# Nanobody mutations at an interface with dimethyladenosine transferase

The target was dimethyladenosine transferase from Sulfolobaceae.

Target sequence: MNYSQNFLVDQEIISRIVGYASELRPLIEIGCGKGNLSRFLNPDVCIELDSRLLPFLSQYNPVQGDARKLPVSRGQIVSSLPYSITSDFFVEVSRLDSFPRLLLVLQEDFVNKILDYPTFLSFLLNYYYRISELMVIPPKAFRPVPKVFSSLVLLERRRNYNEIVTEIIKCLSSYRNKTLKNASQLCGLSSTETRRVRDFKPWMVTELLGSVGISSA

Starting nanobody, numbered sequentially along the chain: QVQLQESGGGLVQAGGSLRLSCAASERNYDIRYMGWFRQGPGKEREFAAAIRQYAPATYYADSVKGRFTISRDNDKNTVYLQMNSLKPDDTAVYYCAANLLRPQGGYDTPELYDYWGQGTQVTVSS

Computed backbone of the complex, before any changes:
Amino acid sequence: MNYSQNFLVDQEIISRIVGYASELRPLIEIGCGKGNLSRFLNPDVCIELDSRLLPFLSQYNPVQGDARKLPVSRGQIVSSLPYSITSDFFVEVSRLDSFPRLLLVLQEDFVNKILDYPTFLSFLLNYYYRISELMVIPPKAFRPVPKVFSSLVLLERRRNYNEIVTEIIKCLSSYRNKTLKNASQLCGLSSTETRRVRDFKPWMVTELLGSVGISSA
Amino acid sequence: QVQLQESGGGLVQAGGSLRLSCAASERNYDIRYMGWFRQGPGKEREFAAAIRQYAPATYYADSVKGRFTISRDNDKNTVYLQMNSLKPDDTAVYYCAANLLRPQGGYDTPELYDYWGQGTQVTVSS
């Protein structure tokens, strides 16, 4: 695992991020680094994988941990997630009803994927969360300077976990090039819809599910 | 406030090419997509192409895919639409638009775009 990462240093960007955090407690910060954001967020728990950073975090109740196996049970999550673990994090947290608000700094490539590309992950996230892109963060806001832009994204939980619906999303997504009529038959469902699974945008996941007889609330 | 100015429209013979430009008045990091929409005679405004501002992603309507190419020049705050193999059915007013702070993937939905140019006429003669 790479324990080094790009740290937010731009004070205006940090201030704006803090302004988007709600009063919901506990406030969990993941990947606190040297505490640049923590000193203004005042998190109740700080989760950091890199033990070399823990001395900088003593006042934020640091826990050495991996975001993909959360050592906390509830709360608002604020984080700058490494690209390499972001998909695994989202699969894990989508199974958990007790994290109603995720305020995340994500790479623009990942954000584009979850908003525009019909995949298991993008359908999964659009089903369980309302997704809002709040601002674009230029590379110069970090040290060291990354090669790509980031965005601040808010995910607000909108549905309780449902294993049956999740497995349906997973099955249909694996047949993205087939018509929904054909994909539904392969997944043990029925549909007359002639558009392909990939023709549904990620935010149309409830329409996709409705076309195979799954009601969404 | 972002102002958008289109240019490059005109009259062209079928099979010909045009390049449209859309200059934004300022750089705006809150822009997610720049898009081109068109409205033909007696028709509703329809999506033609869009580009994600800070990622290498482009999107096209099926009716223009393979013939139109959207691109951008970040230094000039300008988006381009290269239109090749033009047909009389491409005749329309072409509008440039910018989508700000939009959570959904609505690159092809005109109601989700916040700023619009005045439009430039493209006429394709047979």

All structures were computer models, and every effect on binding was predicted from them rather than measured.

## The CDR3 loop

Step 1 introduced N99W in CDR3, where the binder's Asn99 had no consistent contact with the target. The variant's predicted affinity rose above that of the starting design, and it became the baseline. Trp99 had no consistent contact either, but binder Arg32 gained a salt bridge to target Glu108 and contact with Val136, while binder Tyr33 settled against target Asp116. The benefit was probably indirect, perhaps through the large ring supporting the binding loops.

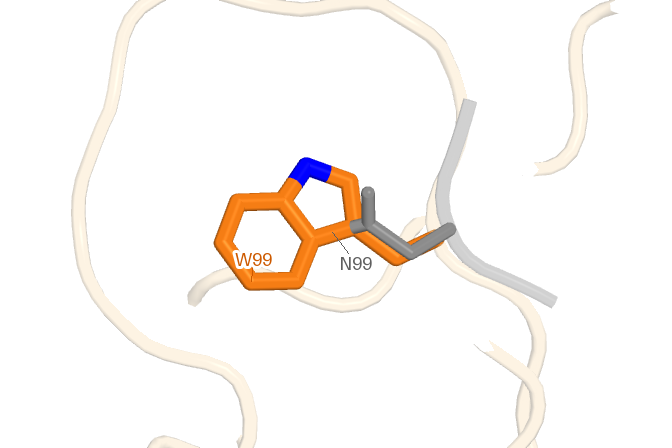
N99W, with no target residue near enough to draw; close-ups show the old side chain in gray, the new one in orange and target residues in blue. Each close-up shows one of several predicted models, with close polar atoms joined by dashes; only those that persist from model to model count as bonds in the text.

Step 2 tested Y107V. Binder Tyr107 lay against target Asp116 and Trp203 and hydrogen-bonded to Lys201. This binder was predicted to bind more weakly than the baseline and was set aside. Val107 kept no regular contact, and binder Tyr33 lost its packing against target Asp116, although small contacts appeared elsewhere. Valine was probably too short to span the space the ring had filled.

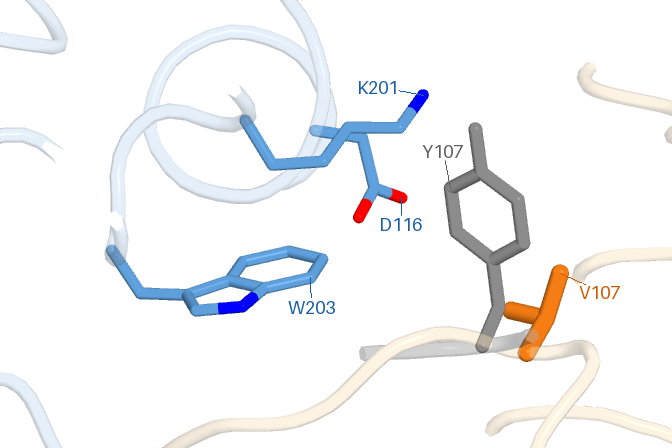
Y107V with target Asp116, Lys201 and Trp203.

## CDR1, CDR2 and the acidic surface

Step 3 made Y54V in CDR2, where binder Tyr54 rested against Phe149 in a target loop. As a result, much of the predicted affinity was lost, and the mutation was not kept. The modelling gave no reliable binding arrangement. In this background, valine may have been an inadequate substitute for the contact between aromatic rings.

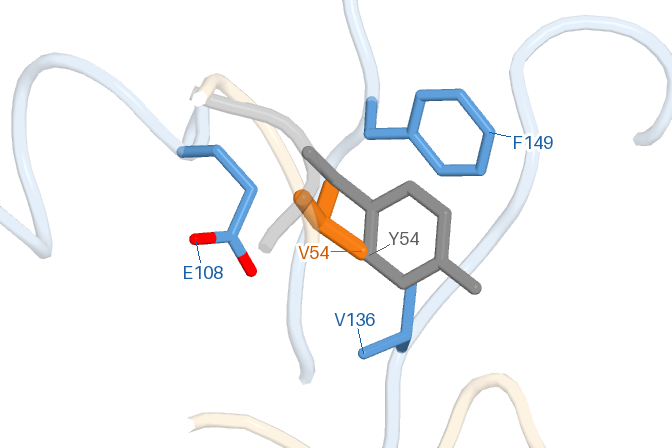
Y54V with target Glu108, Val136 and Phe149.

In step 4 the binder was altered by Y54V + R102Q + P110E. Besides the Tyr54 contact with target Phe149, this involved two CDR3 residues: Arg102, which grazed target Glu133, and Pro110, which had no lasting contact. The modelled grip loosened sharply, and the baseline stood. Again no dependable complex emerged. Y54V alone had behaved similarly, so the effects of the other two mutations could not be judged.

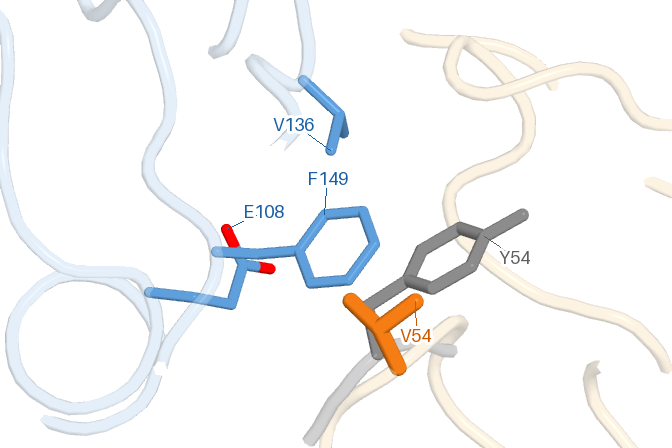
Y54V, one of this step's mutations, with target Glu108, Val136 and Phe149.

Step 5 examined R32M in CDR1. Binder Arg32 formed salt bridges with target Glu108 and Glu133 and lay along Glu133 and Val136. With methionine introduced, the predicted verdict was severe impairment, and arginine was retained. Met32 preserved the packing against Glu133 and Val136, and binder Tyr54 gained contact with target Glu108, but the salt bridges were gone. This suggested that the position needed positive charge as well as a long side chain.

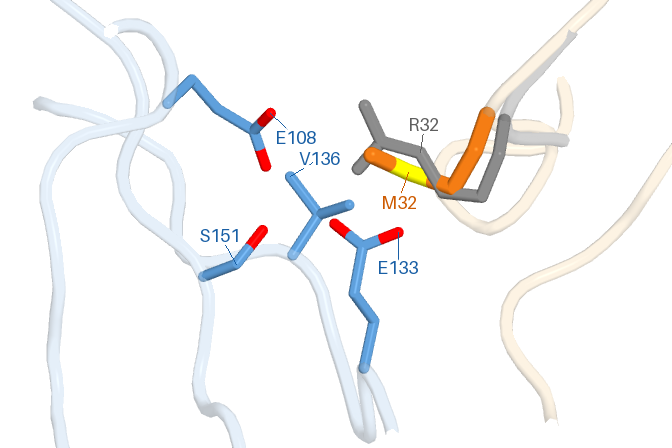
R32M with target Glu108, Glu133, Val136 and Ser151.

Step 6 made Y59F in CDR2. Binder Tyr59 hydrogen-bonded to Asn112 and Asp116 on a target helix and also leaned on Asp116. The mutant was expected to bind far less avidly than the baseline and was dropped. Phe59 still met Asp116 and reached target Tyr117, and binder Ala55 touched target Glu108, but the hydrogen bonds disappeared. Since only a hydroxyl had been removed, those bonds were the likely source of the difference.

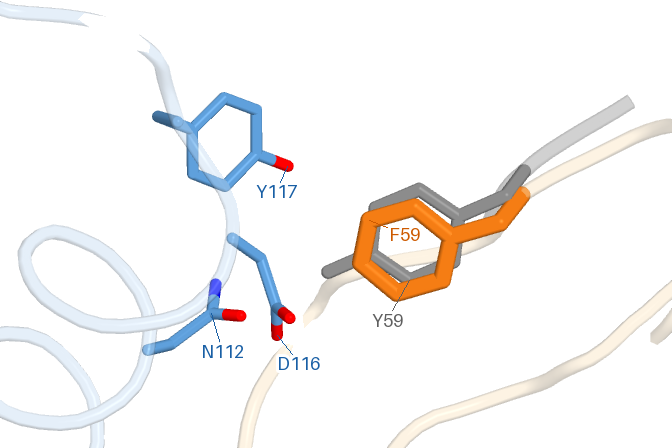
Y59F with target Asn112, Asp116 and Tyr117.

## CDR3 beside target Trp203

Step 7 introduced Y107M, replacing the binder tyrosine that contacted target Asp116, Lys201 and Trp203. The variant's predicted affinity sank far below the baseline, so Tyr107 stayed. No credible bound structure was obtained. Together with the valine result, this suggested that neither a short nor a long aliphatic side chain could stand in for the flat aromatic ring.

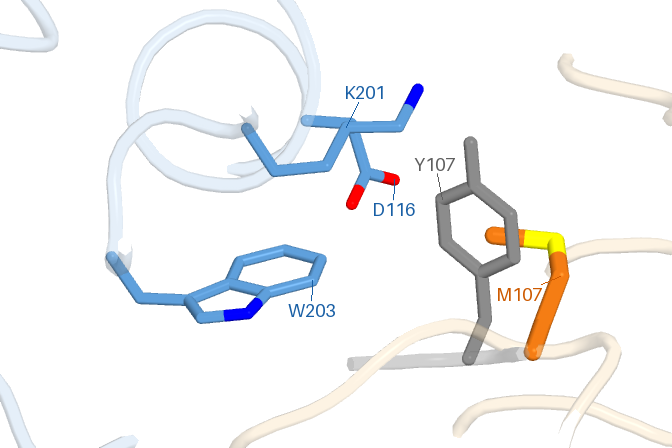
Y107M with target Asp116, Lys201 and Trp203.

Step 8 evaluated G106D. Binder Gly106 made only glancing contact with target Trp203. This binder was computed to bind much more weakly than the baseline and was not carried forward. Asp106 pressed against Trp203 and binder Ala55 reached target Glu108, but binder Tyr33, Tyr59 and Tyr107 all lost their packing against target Asp116. Adding a side chain may have distorted the loop or displaced these tyrosines.

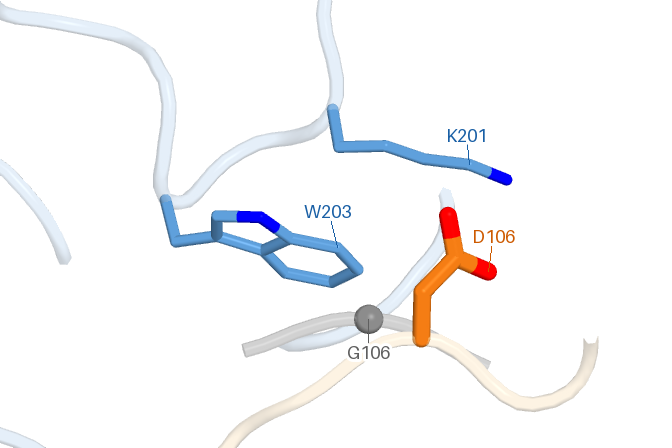
G106D with target Lys201 and Trp203.

## CDR2 around target Glu108

Step 9 made R52S. Binder Arg52, in CDR2, formed salt bridges with target Glu108 and Glu133 and lay against Asn112. The change caused a large loss of predicted affinity and was discarded. The variant could not be placed on the target with confidence. Serine presumably lacked the reach and charge to engage the glutamates.

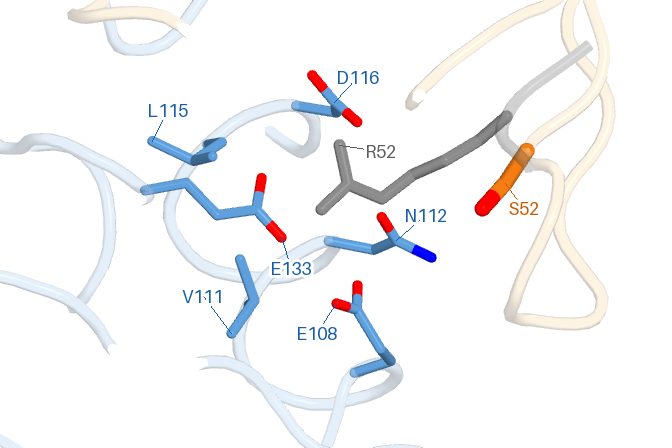
R52S with target Glu108, Val111, Asn112, Leu115, Asp116 and Glu133.

In step 10 the binder was altered by R52T, replacing the same arginine with its salt bridges and Asn112 contact. Its predicted grip was greatly loosened, and the baseline was unchanged. The binder shifted position, and Thr52 only brushed target Asn112. Binder Arg32 lost contact with target Val136, and binder Tyr59 lost its hydrogen bond to Asn112. Both replacements suggested that Arg52 helped anchor the surrounding interface.

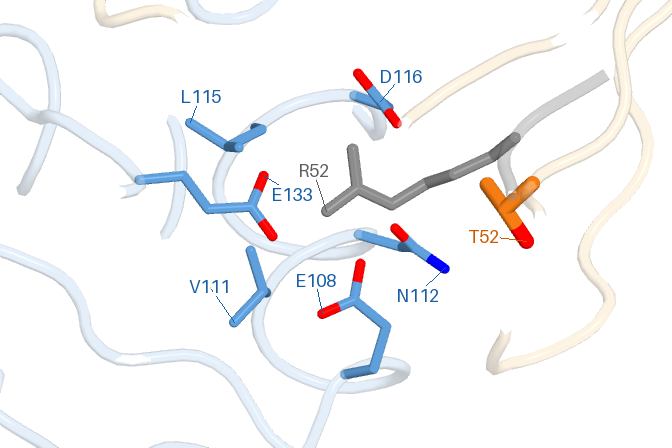
R52T with target Glu108, Val111, Asn112, Leu115, Asp116 and Glu133.

Step 11 combined Y54V + P56A + P103I. Binder Tyr54 contacted target Phe149, Pro56 in CDR2 had no persistent contact, and Pro103 in CDR3 skimmed Ile131 and Ser132 on a target strand. The predicted verdict was improvement, and this variant, still carrying N99W, became the baseline. Val54 contacted target Glu108 as well as Phe149, Ala56 made no regular contact, and Ile103 lightly touched target Arg130, Ile131 and Ser132. Binder Tyr107 lost its hydrogen bond to target Lys201.

Since Y54V had fared badly in steps 3 and 4, its effect appeared to depend on context. Removing one or both prolines may have let the loops adjust, but no single mutation could be credited.

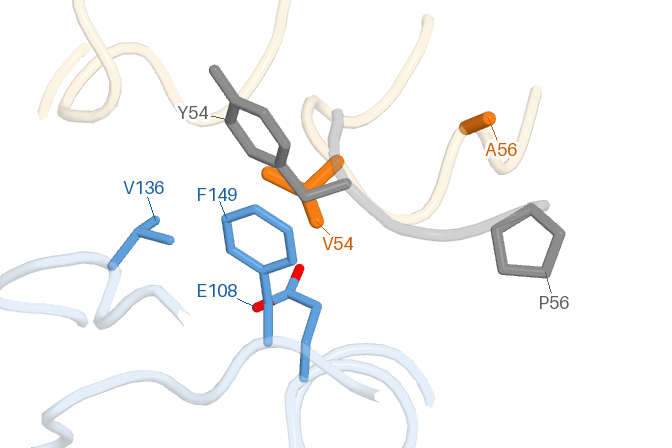
Y54V and P56A with target Glu108, Val136 and Phe149.

## CDR3 along the target strand

Step 12 introduced L101P + G106L + Y107G. Binder Leu101 lay against target Leu134, Gly106 grazed Trp203, and Tyr107 contacted Asp116 and Trp203. The mutant was expected to bind far less avidly than the baseline and was abandoned. Its placement on the target was too uncertain to assign contacts. Proline could have constrained the backbone, and positions 106 and 107 had already proved sensitive, but the contributions could not be separated.

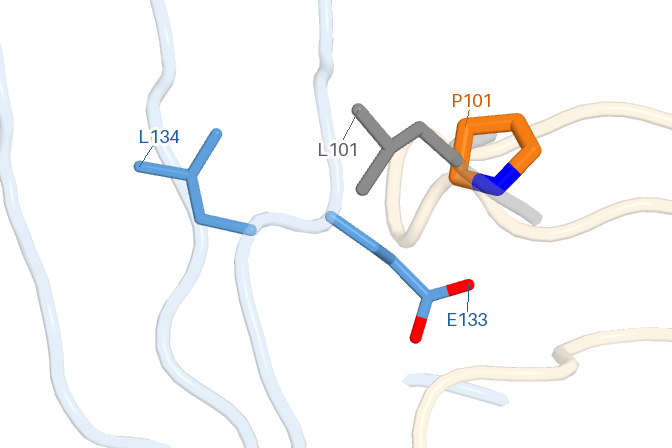
L101P with target Glu133 and Leu134, the variant overlaid on the earlier design's pose.

Step 13 tested R102V. In the current baseline, binder Arg102 formed a salt bridge with target Asp116, hydrogen-bonded to the Leu115 backbone, and contacted Leu115, Glu133 and Trp203. Its own backbone also hydrogen-bonded to that of Glu133. The variant's predicted affinity rose above the baseline, and R102V was adopted.

Val102 kept only the backbone hydrogen bond. However, binder Gln104 gained hydrogen bonds to the backbone of target Asn126 and Tyr129, and binder Tyr59 reached target Tyr117. Valine favors extended backbones and may have seated CDR3 better along the strand, outweighing the lost arginine contacts.

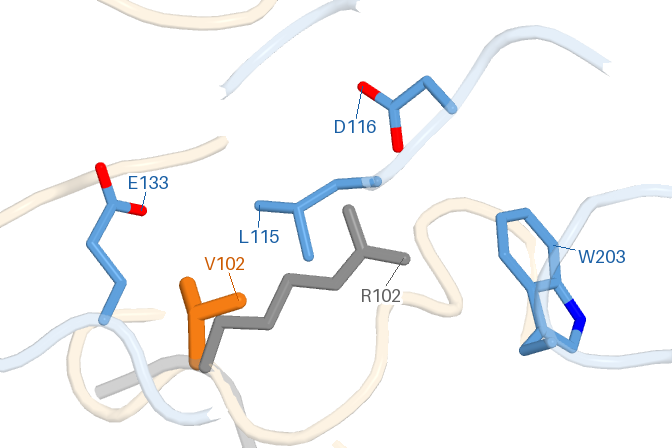
R102V with target Leu115, Asp116, Glu133 and Trp203.

Step 14 evaluated G106A, adding a methyl group where binder Gly106 just reached target Trp203. This binder was predicted to bind much more weakly than the baseline, and glycine was kept. No trustworthy complex was found. That both alanine and aspartate were poorly tolerated suggested a lack of room, or a backbone conformation suited to glycine.

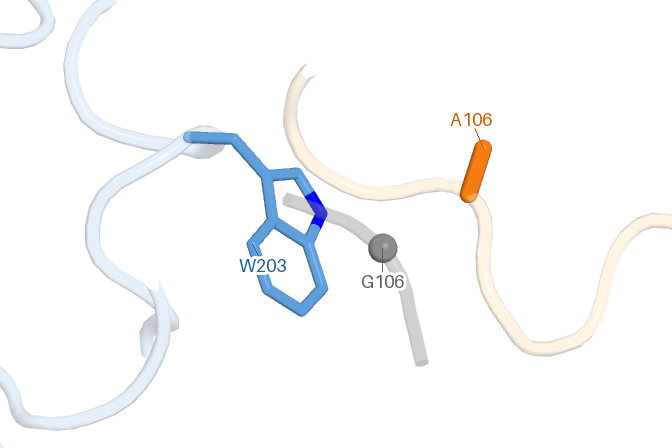
G106A with target Trp203.

## The interface as a whole

The best design was the step 13 variant, carrying Y54V + P56A + N99W + R102V + P103I. Its interface was modelled with confidence, and it was predicted to bind far better than the starting nanobody.

Final sequence: QVQLQESGGGLVQAGGSLRLSCAASERNYDIRYMGWFRQGPGKEREFAAAIRQVAAATYYADSVKGRFTISRDNDKNTVYLQMNSLKPDDTAVYYCAAWLLVIQGGYDTPELYDYWGQGTQVTVSS

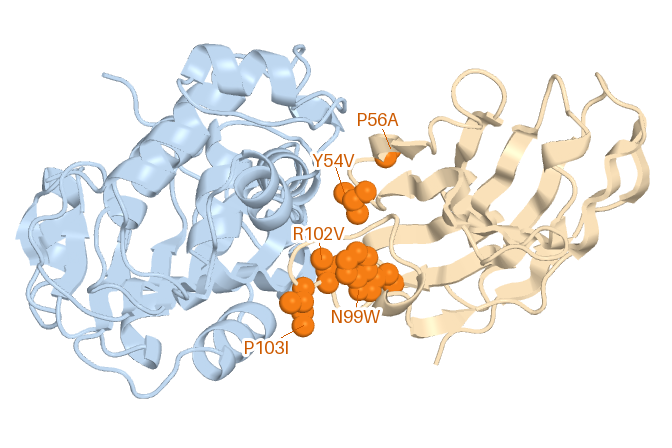
The final complex, with the target in pale blue, the binder in pale orange and side chains that differ from the start as orange spheres.

The predictions favored long, positive side chains at binder positions 32 and 52, facing target Glu108 and Glu133. They also favored tyrosines around target Asp116: Tyr59 with its hydroxyl, Tyr107 with its ring reaching Trp203, and the untested Tyr33. In CDR3, the preferred design had valine at 102 and bonded to the target strand through the backbones of Val102 and Gln104. Trp99 appeared to help without steady contact. Target Phe149 was met by binder Tyr29 and a hydrophobic residue at 54, where valine was favored only alongside P56A + P103I.

The predictions argued against neutral replacements for binder Arg32 or Arg52, removing the Tyr59 hydroxyl, aliphatic substitutes for Tyr107, and adding a side chain at Gly106.